Side-chain swaps in an antibody Fv against MJ0327

The target was the uncharacterized protein MJ0327 from Methanocaldococcus jannaschii: MINMKVAISMDVDKISNSFEDCKYFLIVRIDDNEVKSTKVIFNDESGKKSIVKENVNAIICKNISEENYKKFSKKIEIYHAEGDDVDKNISLFIEGELSKISNP

The starting Fv, with its heavy chain (HC) and light chain (LC) each numbered sequentially, was: VH: EVQLLESGGGLVQPGGSLRLSCAASGFTFSSHGMSWVRQAPGKGLEWVSSIFPNPKYTYYADSVKGRFTISRDNSKNTLYLQMNSLRAEDTAVYYCARDPSPFYNSERNSVVWGQGTTVTVSS VL: QAVLTQPASLSASPGASASLTCTLRSGISVDSYPIYWYQQKPGSPPQYLLRYDSDSMKQQGSGVPSRFSGSKDASANAGILLISGLQSEDEADYYCMIKQSGYKVFGGGTKLTVL

In silico complex, binder last:
């Protein structure tokens, strides 16, 4: 698979410590190992609905509640962020180096 | 066809240095992560070091950290391993390998290894 | 405490099946990691066989026969390489590998003998 949409939970310029309380979601489209576009969805009620509509393939976050894990994990792969650097985590994701959250 | 060709191996005394090279052809070198993997005589595979397509991201096994430096020159399609402060336990065949990734297309899901270059560290 | 543990050897008959295990260390869940499998014959470099994460996220190496397949046994915390319809050419060393945040970890390898 070479066309992926990834949602990253963000605070300002860093990956947020909390999926639930992040300021926004950065939607990154990756095609053939390259970032092709990004899009910001603010973390409000409208944005939460928009994430579902975006049909993302994956979520990158530091922490996620059990309730949200159950909500999203049936359709979306959820990955552990390694620290808070966005570029590093996108690089790790593309190379298959991030581990999945399997037991929140 | 995808090819990786290692060179630079040889016999060296403990404490010495060698620089391994891996010439790549048949694929877009700059878009692939690359690794060095070694195998001591009669032993299993041991990962040594990796470098991402963005060469800022480099990783090393604990056994070589501080002594070995991985690098790449994307304009020459070449991967390097600078090995310093060599020890007898570094004696092995050193393989250059293109890293597998779940997000490569089907042509990229063929992981390629070179034939290896032999490093012998002995007095 | 090795990160990946493989039995040192395994024997099976031609035409039978062999099930090669790759057990992850306690504290590392097999459900979180794709398992990569490699074959190595004497005098040759290793060759990639396949990667298994789930039935919907798996990848066969180019030219690798379909009788090679991967799976996971979550209760044993292990990846499994299944080789069905064993042939004499399947006699080789088999290694599993996982990726951990830029690091790669190989298992110790299993020597498969076909008798």
């Amino acid at each position: 698979m070479i066309n992926m949409k990834v949602a990253i939970s963000m605070d300002v310029d860093k990956i947020s410590n909390s999926f639930e309380d992040c300021k926004y979601f950065l939607i990154v489209r990756i095609d053939d190992n390259e970032v092709k576009s990004t899009k910001v969805i603010f973390n409000d009620e409208s944005g939460k609905k928009s994430i579902v509509k975006e049909n993302v393939n994956a979520i990158i976050c530091k922490n996620i509640s059990e309730e949200n894990y159950k909500k999203f994990s049936k359709k979306i792969e959820i990955y552990h962020a390694e620290g808070d650097d966005v570029d590093k985590n996108i690089s790790l994701f593309i190379e298959g180096e991030l581990s999945k959250i399997s037991n929140p | 066809e995808v090819q990786l060709l290692e060179s630079g191996g040889g016999l060296v005394q403990p404490g010495g240095s060698l620089r391994l090279s891996c010439a790549a052809s048949g694929f877009t070198f700059s878009s692939h992560g690359m690794s060095w993997v070694r195998q001591a005589p009669g032993k299993g595979l041991e990962w040594v070091s990796s470098i991402f397509p963005n060469p800022k991201y480099t990783y090393y096994a604990d056994s070589v950290k501080g002594r070995f430096t991985i690098s790449r020159d994307n304009s020459k399609n070449t991967l390097y391993l600078q090995m310093n402060s060599l020890r007898a336990e570094d004696t092995a065949v050193y393989y250059c390998a293109r890293d597998p990734s779940p997000f490569y297309n089907s042509e990229r899901n063929s992981v390629v290894w070179g034939q290896g270059t032999t490093v012998t560290v002995s007095s | 405490q090795a990160v990946l543990t493989q039995p040192a050897s395994l024997s099976a008959s031609p035409g039978a099946s062999a099930s090669l295990t790759c057990t992850l260390r306690s504290g590392i869940s097999v459900d979180s990691y794709p398992i990569y499998w490699y074959q190595q014959k004497p005098g040759s470099p290793p060759q990639y066989l396949l990667r298994y994460d789930s039935d919907s996220m798996k990848q066969q190496g180019s030219g690798v026969p379909s009788r090679f397949s991967g799976s996971k046994d979550a209760s044993a915390n292990a990846g499994i390489l299944l080789i069905s319809g064993l042939q004499s050419e399947d006699e080789a060393d088999y290694y599993c590998m996982i990726k951990q945040s830029g690091y790669k970890v190989f298992g110790g390898g299993t020597k498969l003998t076909v008798l």

All structures and effects on binding were computed, not measured, and reflect a prediction model's assessment of the interface.

1. The LC K99R+S101V variant, with both swaps in CDR-L3, was predicted to bind less strongly than the starting design, which remained the running best. LC R99 kept the lysine's hydrogen bond to the backbone of target E95 and added a salt bridge to target E97. LC V101 gained packing against target L92 but gave up the serine's hydrogen bond to target E82. A branched, nonpolar group may have been awkward beside that carboxylate, though the two swaps were not separated.

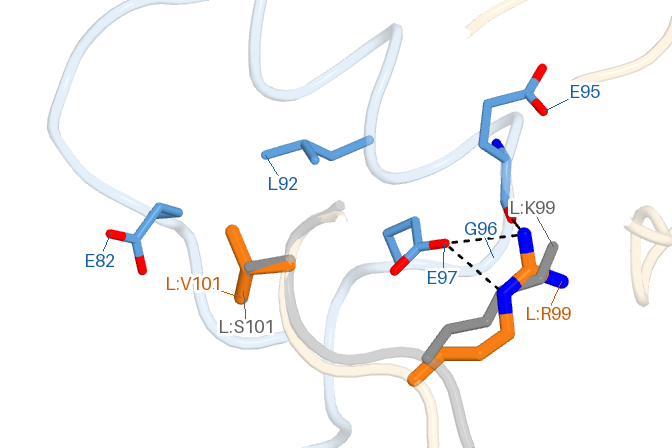
LC K99R+S101V near target E82, L92, E95 and E97, with old side chains in gray, new ones in orange and target residues in blue. Here and below, any dashes link polar atoms that lie close in one sampled model; the text counts only contacts that most of the models share.

2. Compared with the running best, the binder carrying HC F103I + LC Y103H showed a loss of predicted affinity. In CDR-H3, HC I103 met target M4, F93 and I94 as the phenylalanine had, and added backbone hydrogen bonds with target M1 and I2. LC position 103 only grazed target E97 before and after. Elsewhere, the salt bridge from HC R108 to target D32 disappeared, but the mix of gains and losses pointed to no single cause.

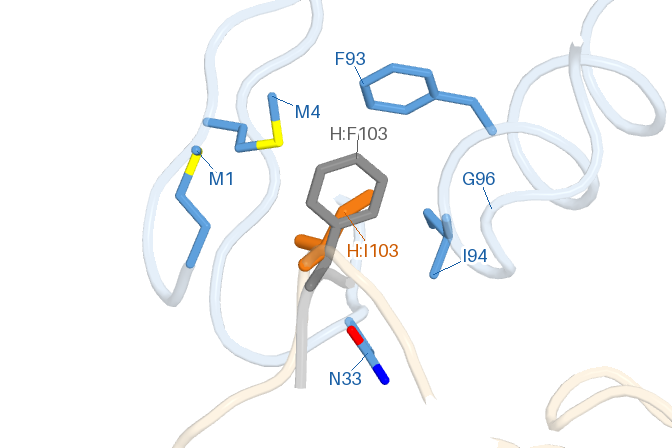
HC F103I with target M1, M4, F93 and I94.

3. Placed in the running best, HC P53N + LC S32D seemed inconsequential for modelled binding and was not kept. In CDR-H2, HC P53 had rested against target E95, whereas the asparagine hydrogen-bonded to the backbone of target N33 and offered E95 a backbone NH, which proline lacks. In CDR-L1, LC D32 still bonded to target K100 and S102. HC S101 lost its bond to target I94 and HC R108 its salt bridge to target D32, possibly offsetting the gains.

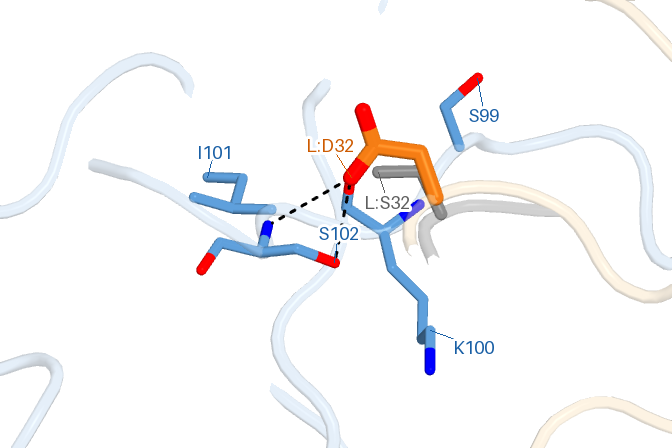
LC S32D beside target S99, K100, I101 and S102.

4. The HC P102W + LC K99Q variant was predicted to bind far less strongly than the running best. Beforehand, HC P102 in CDR-H3 had lain against target G96, while LC K99 had engaged target E95 and E97. The variant could not be placed reliably on the target, so its contacts were unknown. The bulky indole may have failed to fit, or the positive charge may have been missed near the two glutamates.

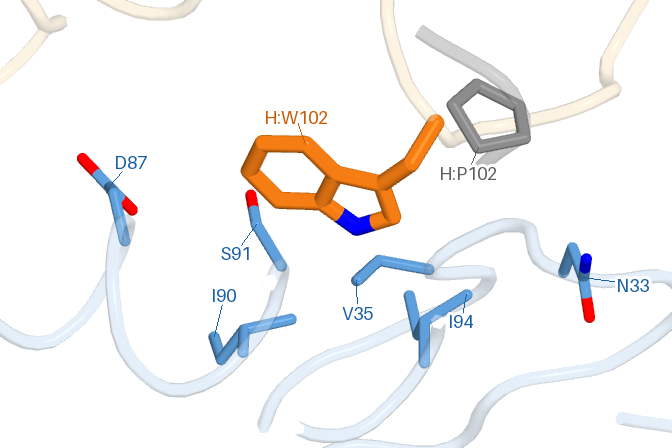
HC P102W, with the old binder laid onto the new pose, and target N33, V35, D87, I90, S91 and I94.

5. Relative to the running best, HC P53H+F103V showed a slight gain in predicted affinity and became the new running best. Where proline had only packed against target E95, HC H53 hydrogen-bonded to it through both backbone and side chain, and also reached target I94 and the backbone of target N33. HC V103 lost the phenylalanine's contacts with target M4, F93 and I94, merely brushing target M1 and I2. Plausibly, a gain at one position just outweighed a loss at the other.

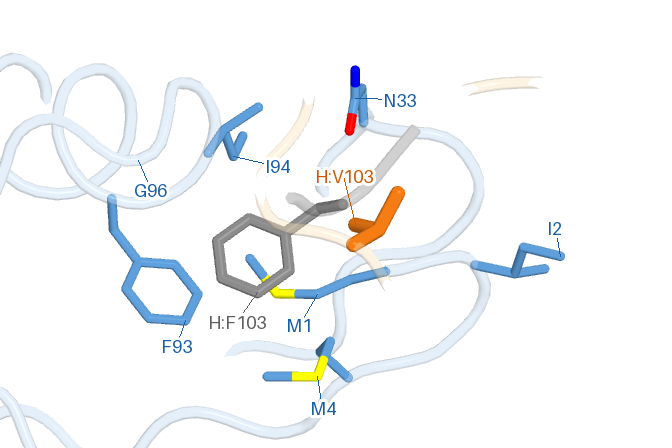
HC F103V with target M1, I2, M4, F93 and I94.

6. In the running best, LC Y33H appeared to make little difference to computed binding. The CDR-L1 tyrosine had packed against target S99, which the smaller histidine hardly reached. Meanwhile, LC Q100 picked up a hydrogen bond to the same serine. Either the ring's contact was worth little or the new bond compensated for it. The tyrosine was retained.

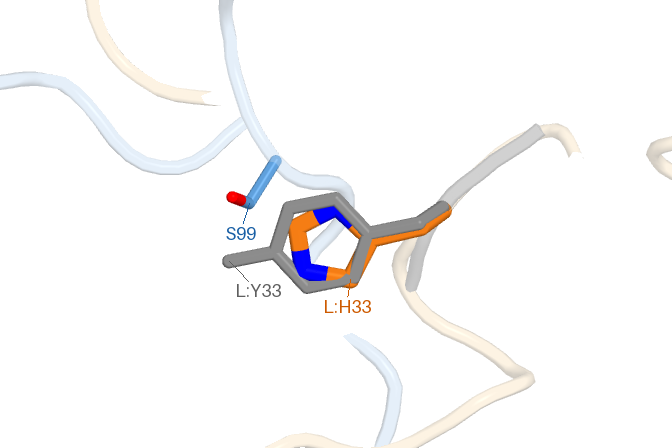
LC Y33H next to target S99.

7. The HC V103F + LC S101A variant was predicted to bind more strongly than the running best, and took its place. Restoring HC F103 turned the valine's glancing contacts into packing against target M4, F93 and I94, with a backbone hydrogen bond to target I2. LC A101 lost the serine's hydrogen bond to target E82 but still leaned on it and stayed paired with the backbone of target E97. A large ring probably suited the nonpolar patch, although the alanine may also have contributed.

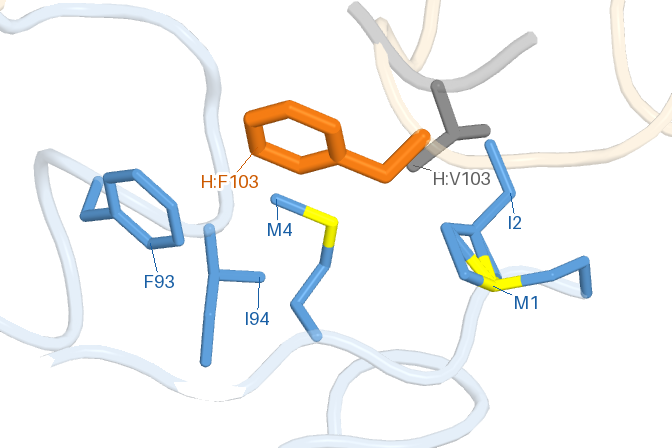
HC V103F with target M1, I2, M4, F93 and I94.

8. Against the running best, the binder carrying HC Y57H lost predicted affinity. The CDR-H2 tyrosine had lain along a target helix, covering D87, K88 and S91 and hydrogen-bonding to D87 and the K88 backbone. Histidine packed against and bonded to target S91 alone. The shorter side chain apparently could not span the same turn of helix.

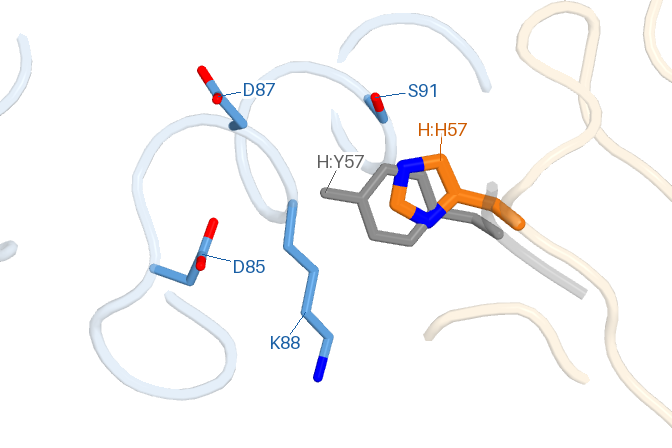
HC Y57H with target D85, D87, K88 and S91.

9. Introduced into the running best, LC Y36K seemed unfavorable to modelled binding. Neither tyrosine nor lysine at this CDR-L1 position made a lasting contact with the target. The only change elsewhere, HC D99 no longer lying close to the like-charged target E95, would not ordinarily be harmful. The contacts therefore did not explain the result.

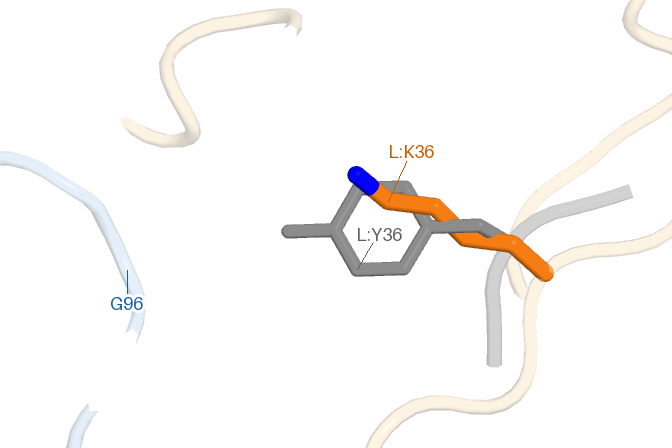
LC Y36K shown with target G96.

10. The LC Y36V+Q100N variant was expected to bind about as strongly as the running best and was not carried forward. LC V36, like the tyrosine, had no persistent partner on the target. In CDR-L3, LC N100 made a backbone hydrogen bond to target E97, which the glutamine had only skimmed. That extra bond brought no net benefit, and LC position 36 evidently did not need an aromatic ring in this pairing.

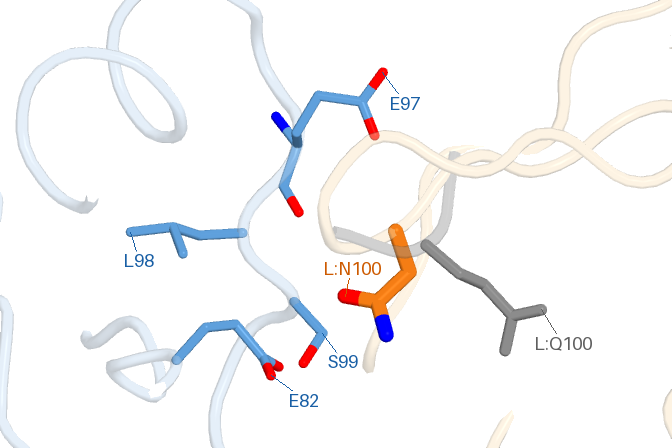
LC Q100N with target E82, E97, L98 and S99.

11. In comparison to the running best, HC F52T showed a loss of computed affinity. The CDR-H2 phenylalanine had stretched across target S91, L92, E95 and E97, where the helix gave way to a loop. Threonine reached only E95, and neighboring HC H53 lost contacts with target N33 and I94. A new salt bridge from HC K56 to target D87 did not make up the difference, suggesting that the ring's broad face mattered.

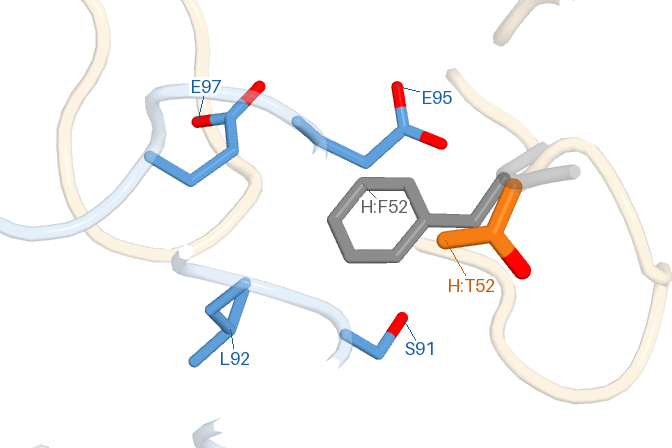
HC F52T with target S91, L92, E95 and E97.

12. When placed in the running best, HC P102L + LC K99R seemed neutral for predicted binding and was set aside. HC P102 had contacted target E95 and G96, whereas leucine reached target M4, Y79, F93 and G96 and paired with the backbone of target I94. LC R99 again added a salt bridge to target E97. These gains may have been cancelled as HC Y57 lost its bond to target D87 and HC F103 left target F93.

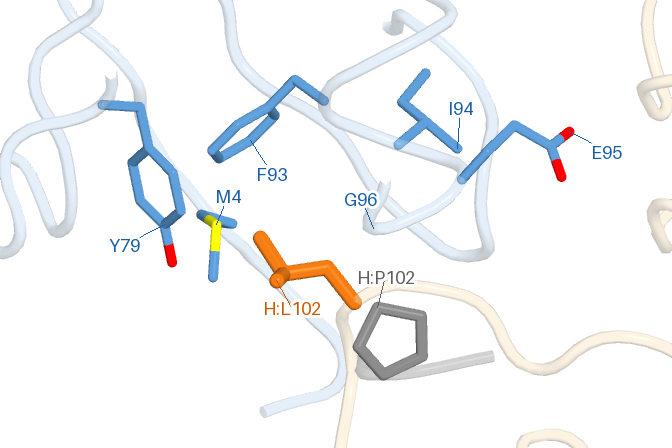
HC P102L with target M4, Y79, F93, I94 and G96.

13. The HC P102M variant was predicted to bind more strongly than the running best and replaced it. In place of the proline's limited contact with target E95 and G96, methionine settled against target M4, Y79, F93, I94 and G96 and made a backbone hydrogen bond with I94. HC F103 shifted from target F93 toward I30 and N33, and HC S101 bonded to target N33. As the only swap, methionine earned the credit, probably because its flexible, nonpolar chain fitted between the target's strands and helix while supplying a backbone NH.

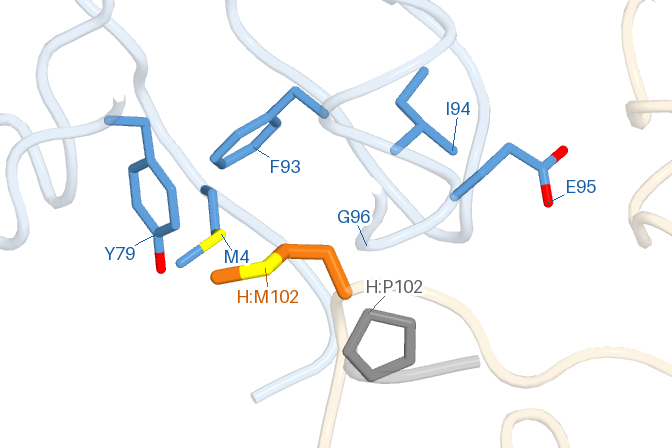
HC P102M with target M4, Y79, F93, I94 and G96.

14. Compared with the running best, HC Y57F+R108K showed essentially no change in predicted affinity and was not adopted. HC F57 lost the tyrosine's hydrogen bonds and its contact with target D87, but still covered target K88 and S91. In CDR-H3, HC K108 touched target M1 and formed a salt bridge with target D32, which the arginine by then scarcely reached. The tyrosine hydroxyl may have been dispensable, or the lysine may have made up for its removal.

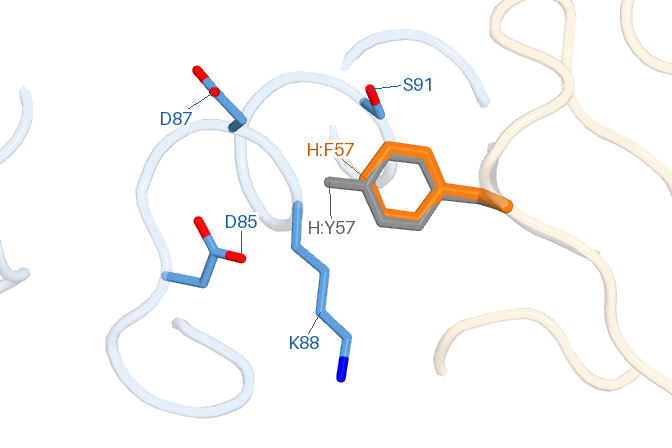
HC Y57F with target D85, D87, K88 and S91.

15. HC H53R appeared inconsequential for modelled binding, so the running best kept its histidine. Arginine preserved the packing against target I94 and the backbone hydrogen bond to target E95, and turned the side-chain bond to E95 into a salt bridge. It rested against target N33 without bonding to its backbone. A full positive charge seemed to offer no advantage here, perhaps because charged groups are costly to withdraw from water.

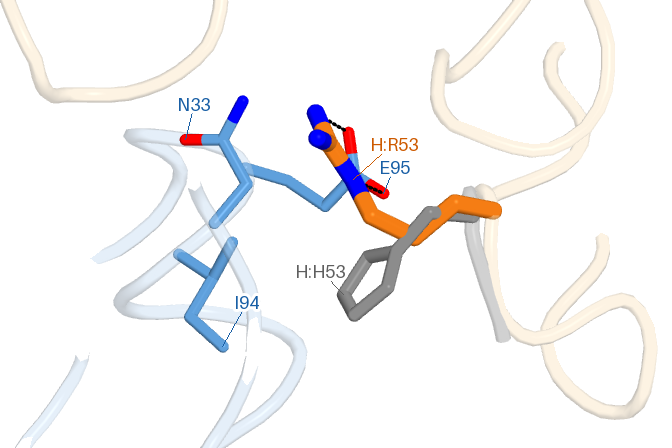
HC H53R with target N33, I94 and E95.

16. The LC A101G variant was computed to bind about as strongly as the running best, which stayed unchanged. Removing the methyl group ended the packing against target E82, but glycine kept the backbone pairing with target E97 and added another backbone hydrogen bond to that residue. The position seemed to work mainly through its backbone, with either small residue sufficient.

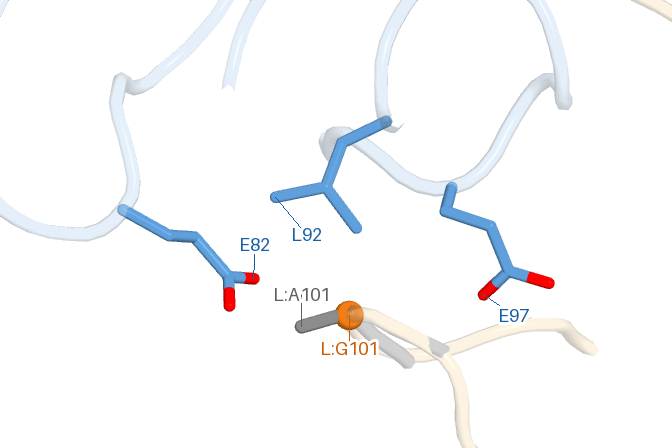
LC A101G with target E82, L92 and E97.

17. Relative to the running best, the binder carrying HC F52L+H53I showed a drop in predicted affinity. HC L52 held target S91 and E95 but lost the ring's reach to L92 and E97. HC I53 kept the backbone bond to target E95 but lacked the histidine's side-chain hydrogen bonds. HC M102 also withdrew from target M4 and Y79. The result echoed HC F52T, although the isoleucine could have shared the blame.

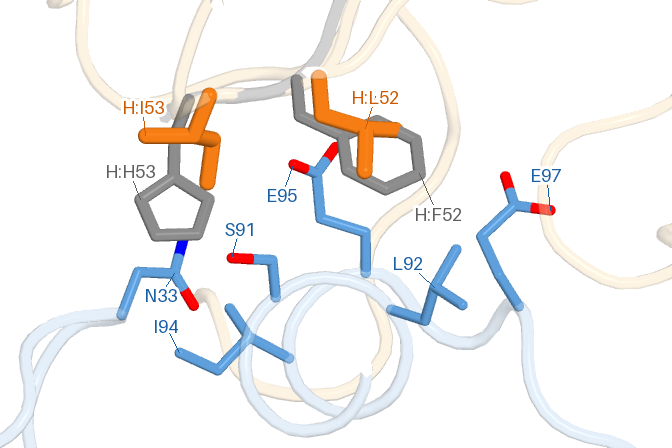
HC F52L+H53I with target N33, S91, L92, E95 and E97.

18. Added to the running best, HC H53A+S101T seemed to leave computed binding about the same and was not retained. Of the histidine's contacts, HC A53 kept only the backbone hydrogen bond to target E95. In CDR-H3, HC T101 preserved the serine's bond to target N33 and added packing there. Either that packing compensated, or the histidine side chain mattered less than its contacts suggested.

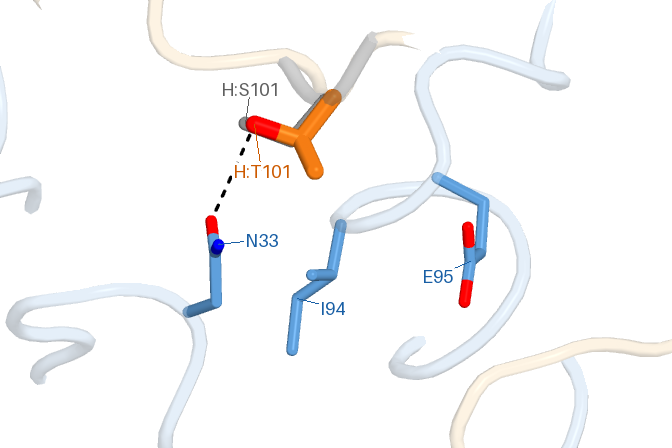
HC S101T with target N33, I94 and E95.

19. The HC N54Y variant was predicted to bind far less strongly than the running best. The CDR-H2 asparagine had made only faint contact with target D87 and S91. Tyrosine gained a backbone hydrogen bond to target S91, but HC H53 lost its packing against target I94 and its backbone bond to target E95, and HC Y57 lost its bond to target D87. The large ring probably disturbed a loop shape that the asparagine had supported.

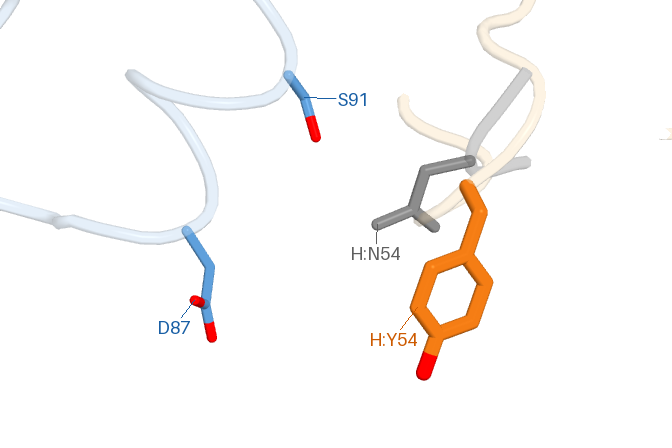
HC N54Y with target D87 and S91.

The overall best was variant 13, which carried HC P53H+P102M + LC S101A relative to the start. It was predicted to bind far better than the starting design, with a confidently modelled interface. Its sequence was: VH: EVQLLESGGGLVQPGGSLRLSCAASGFTFSSHGMSWVRQAPGKGLEWVSSIFHNPKYTYYADSVKGRFTISRDNSKNTLYLQMNSLRAEDTAVYYCARDPSMFYNSERNSVVWGQGTTVTVSS VL: QAVLTQPASLSASPGASASLTCTLRSGISVDSYPIYWYQQKPGSPPQYLLRYDSDSMKQQGSGVPSRFSGSKDASANAGILLISGLQSEDEADYYCMIKQAGYKVFGGGTKLTVL

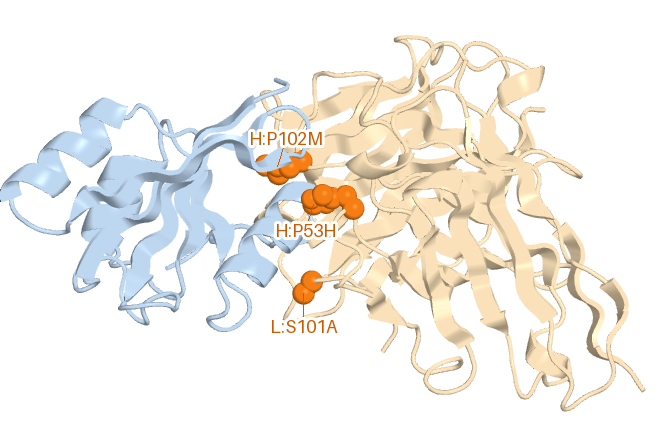
The whole final complex, with the target in pale blue, the binder in pale orange and the side chains that differ from the start as orange spheres.

Taken together, the predictions favored aromatic rings against the target helix: phenylalanine at HC 52, over target S91, L92 and E95, and tyrosine at HC 57, over target D87, K88 and S91. Phenylalanine at HC 57 was tolerated in a paired swap. The nonpolar surface around target M4 was best served by large hydrophobic residues, with methionine at HC 102 reaching target Y79, F93 and I94, and phenylalanine at HC 103 reaching target I2 and I30. At HC 53, histidine and arginine fared alike, as did alanine in a pair, and all offered target E95 a backbone hydrogen bond.

On the light chain, the favored designs had a small residue at LC 101 pairing with the backbone of target E97, while LC K99 and K104 engaged that same glutamate. LC S32 hydrogen-bonded to target K100 and S102, and LC D53 formed a salt bridge with target K100, although LC D53 and K104 were never varied.

The predictions argued against shrinking HC F52, and against histidine at HC 57, lysine at LC 36 and, most strongly, tyrosine at HC 54 or the pair HC P102W + LC K99Q. Variants with added salt bridges never came out ahead. What the predictions favored was close nonpolar packing and backbone hydrogen bonding, with the CDR-H2 contacts left intact.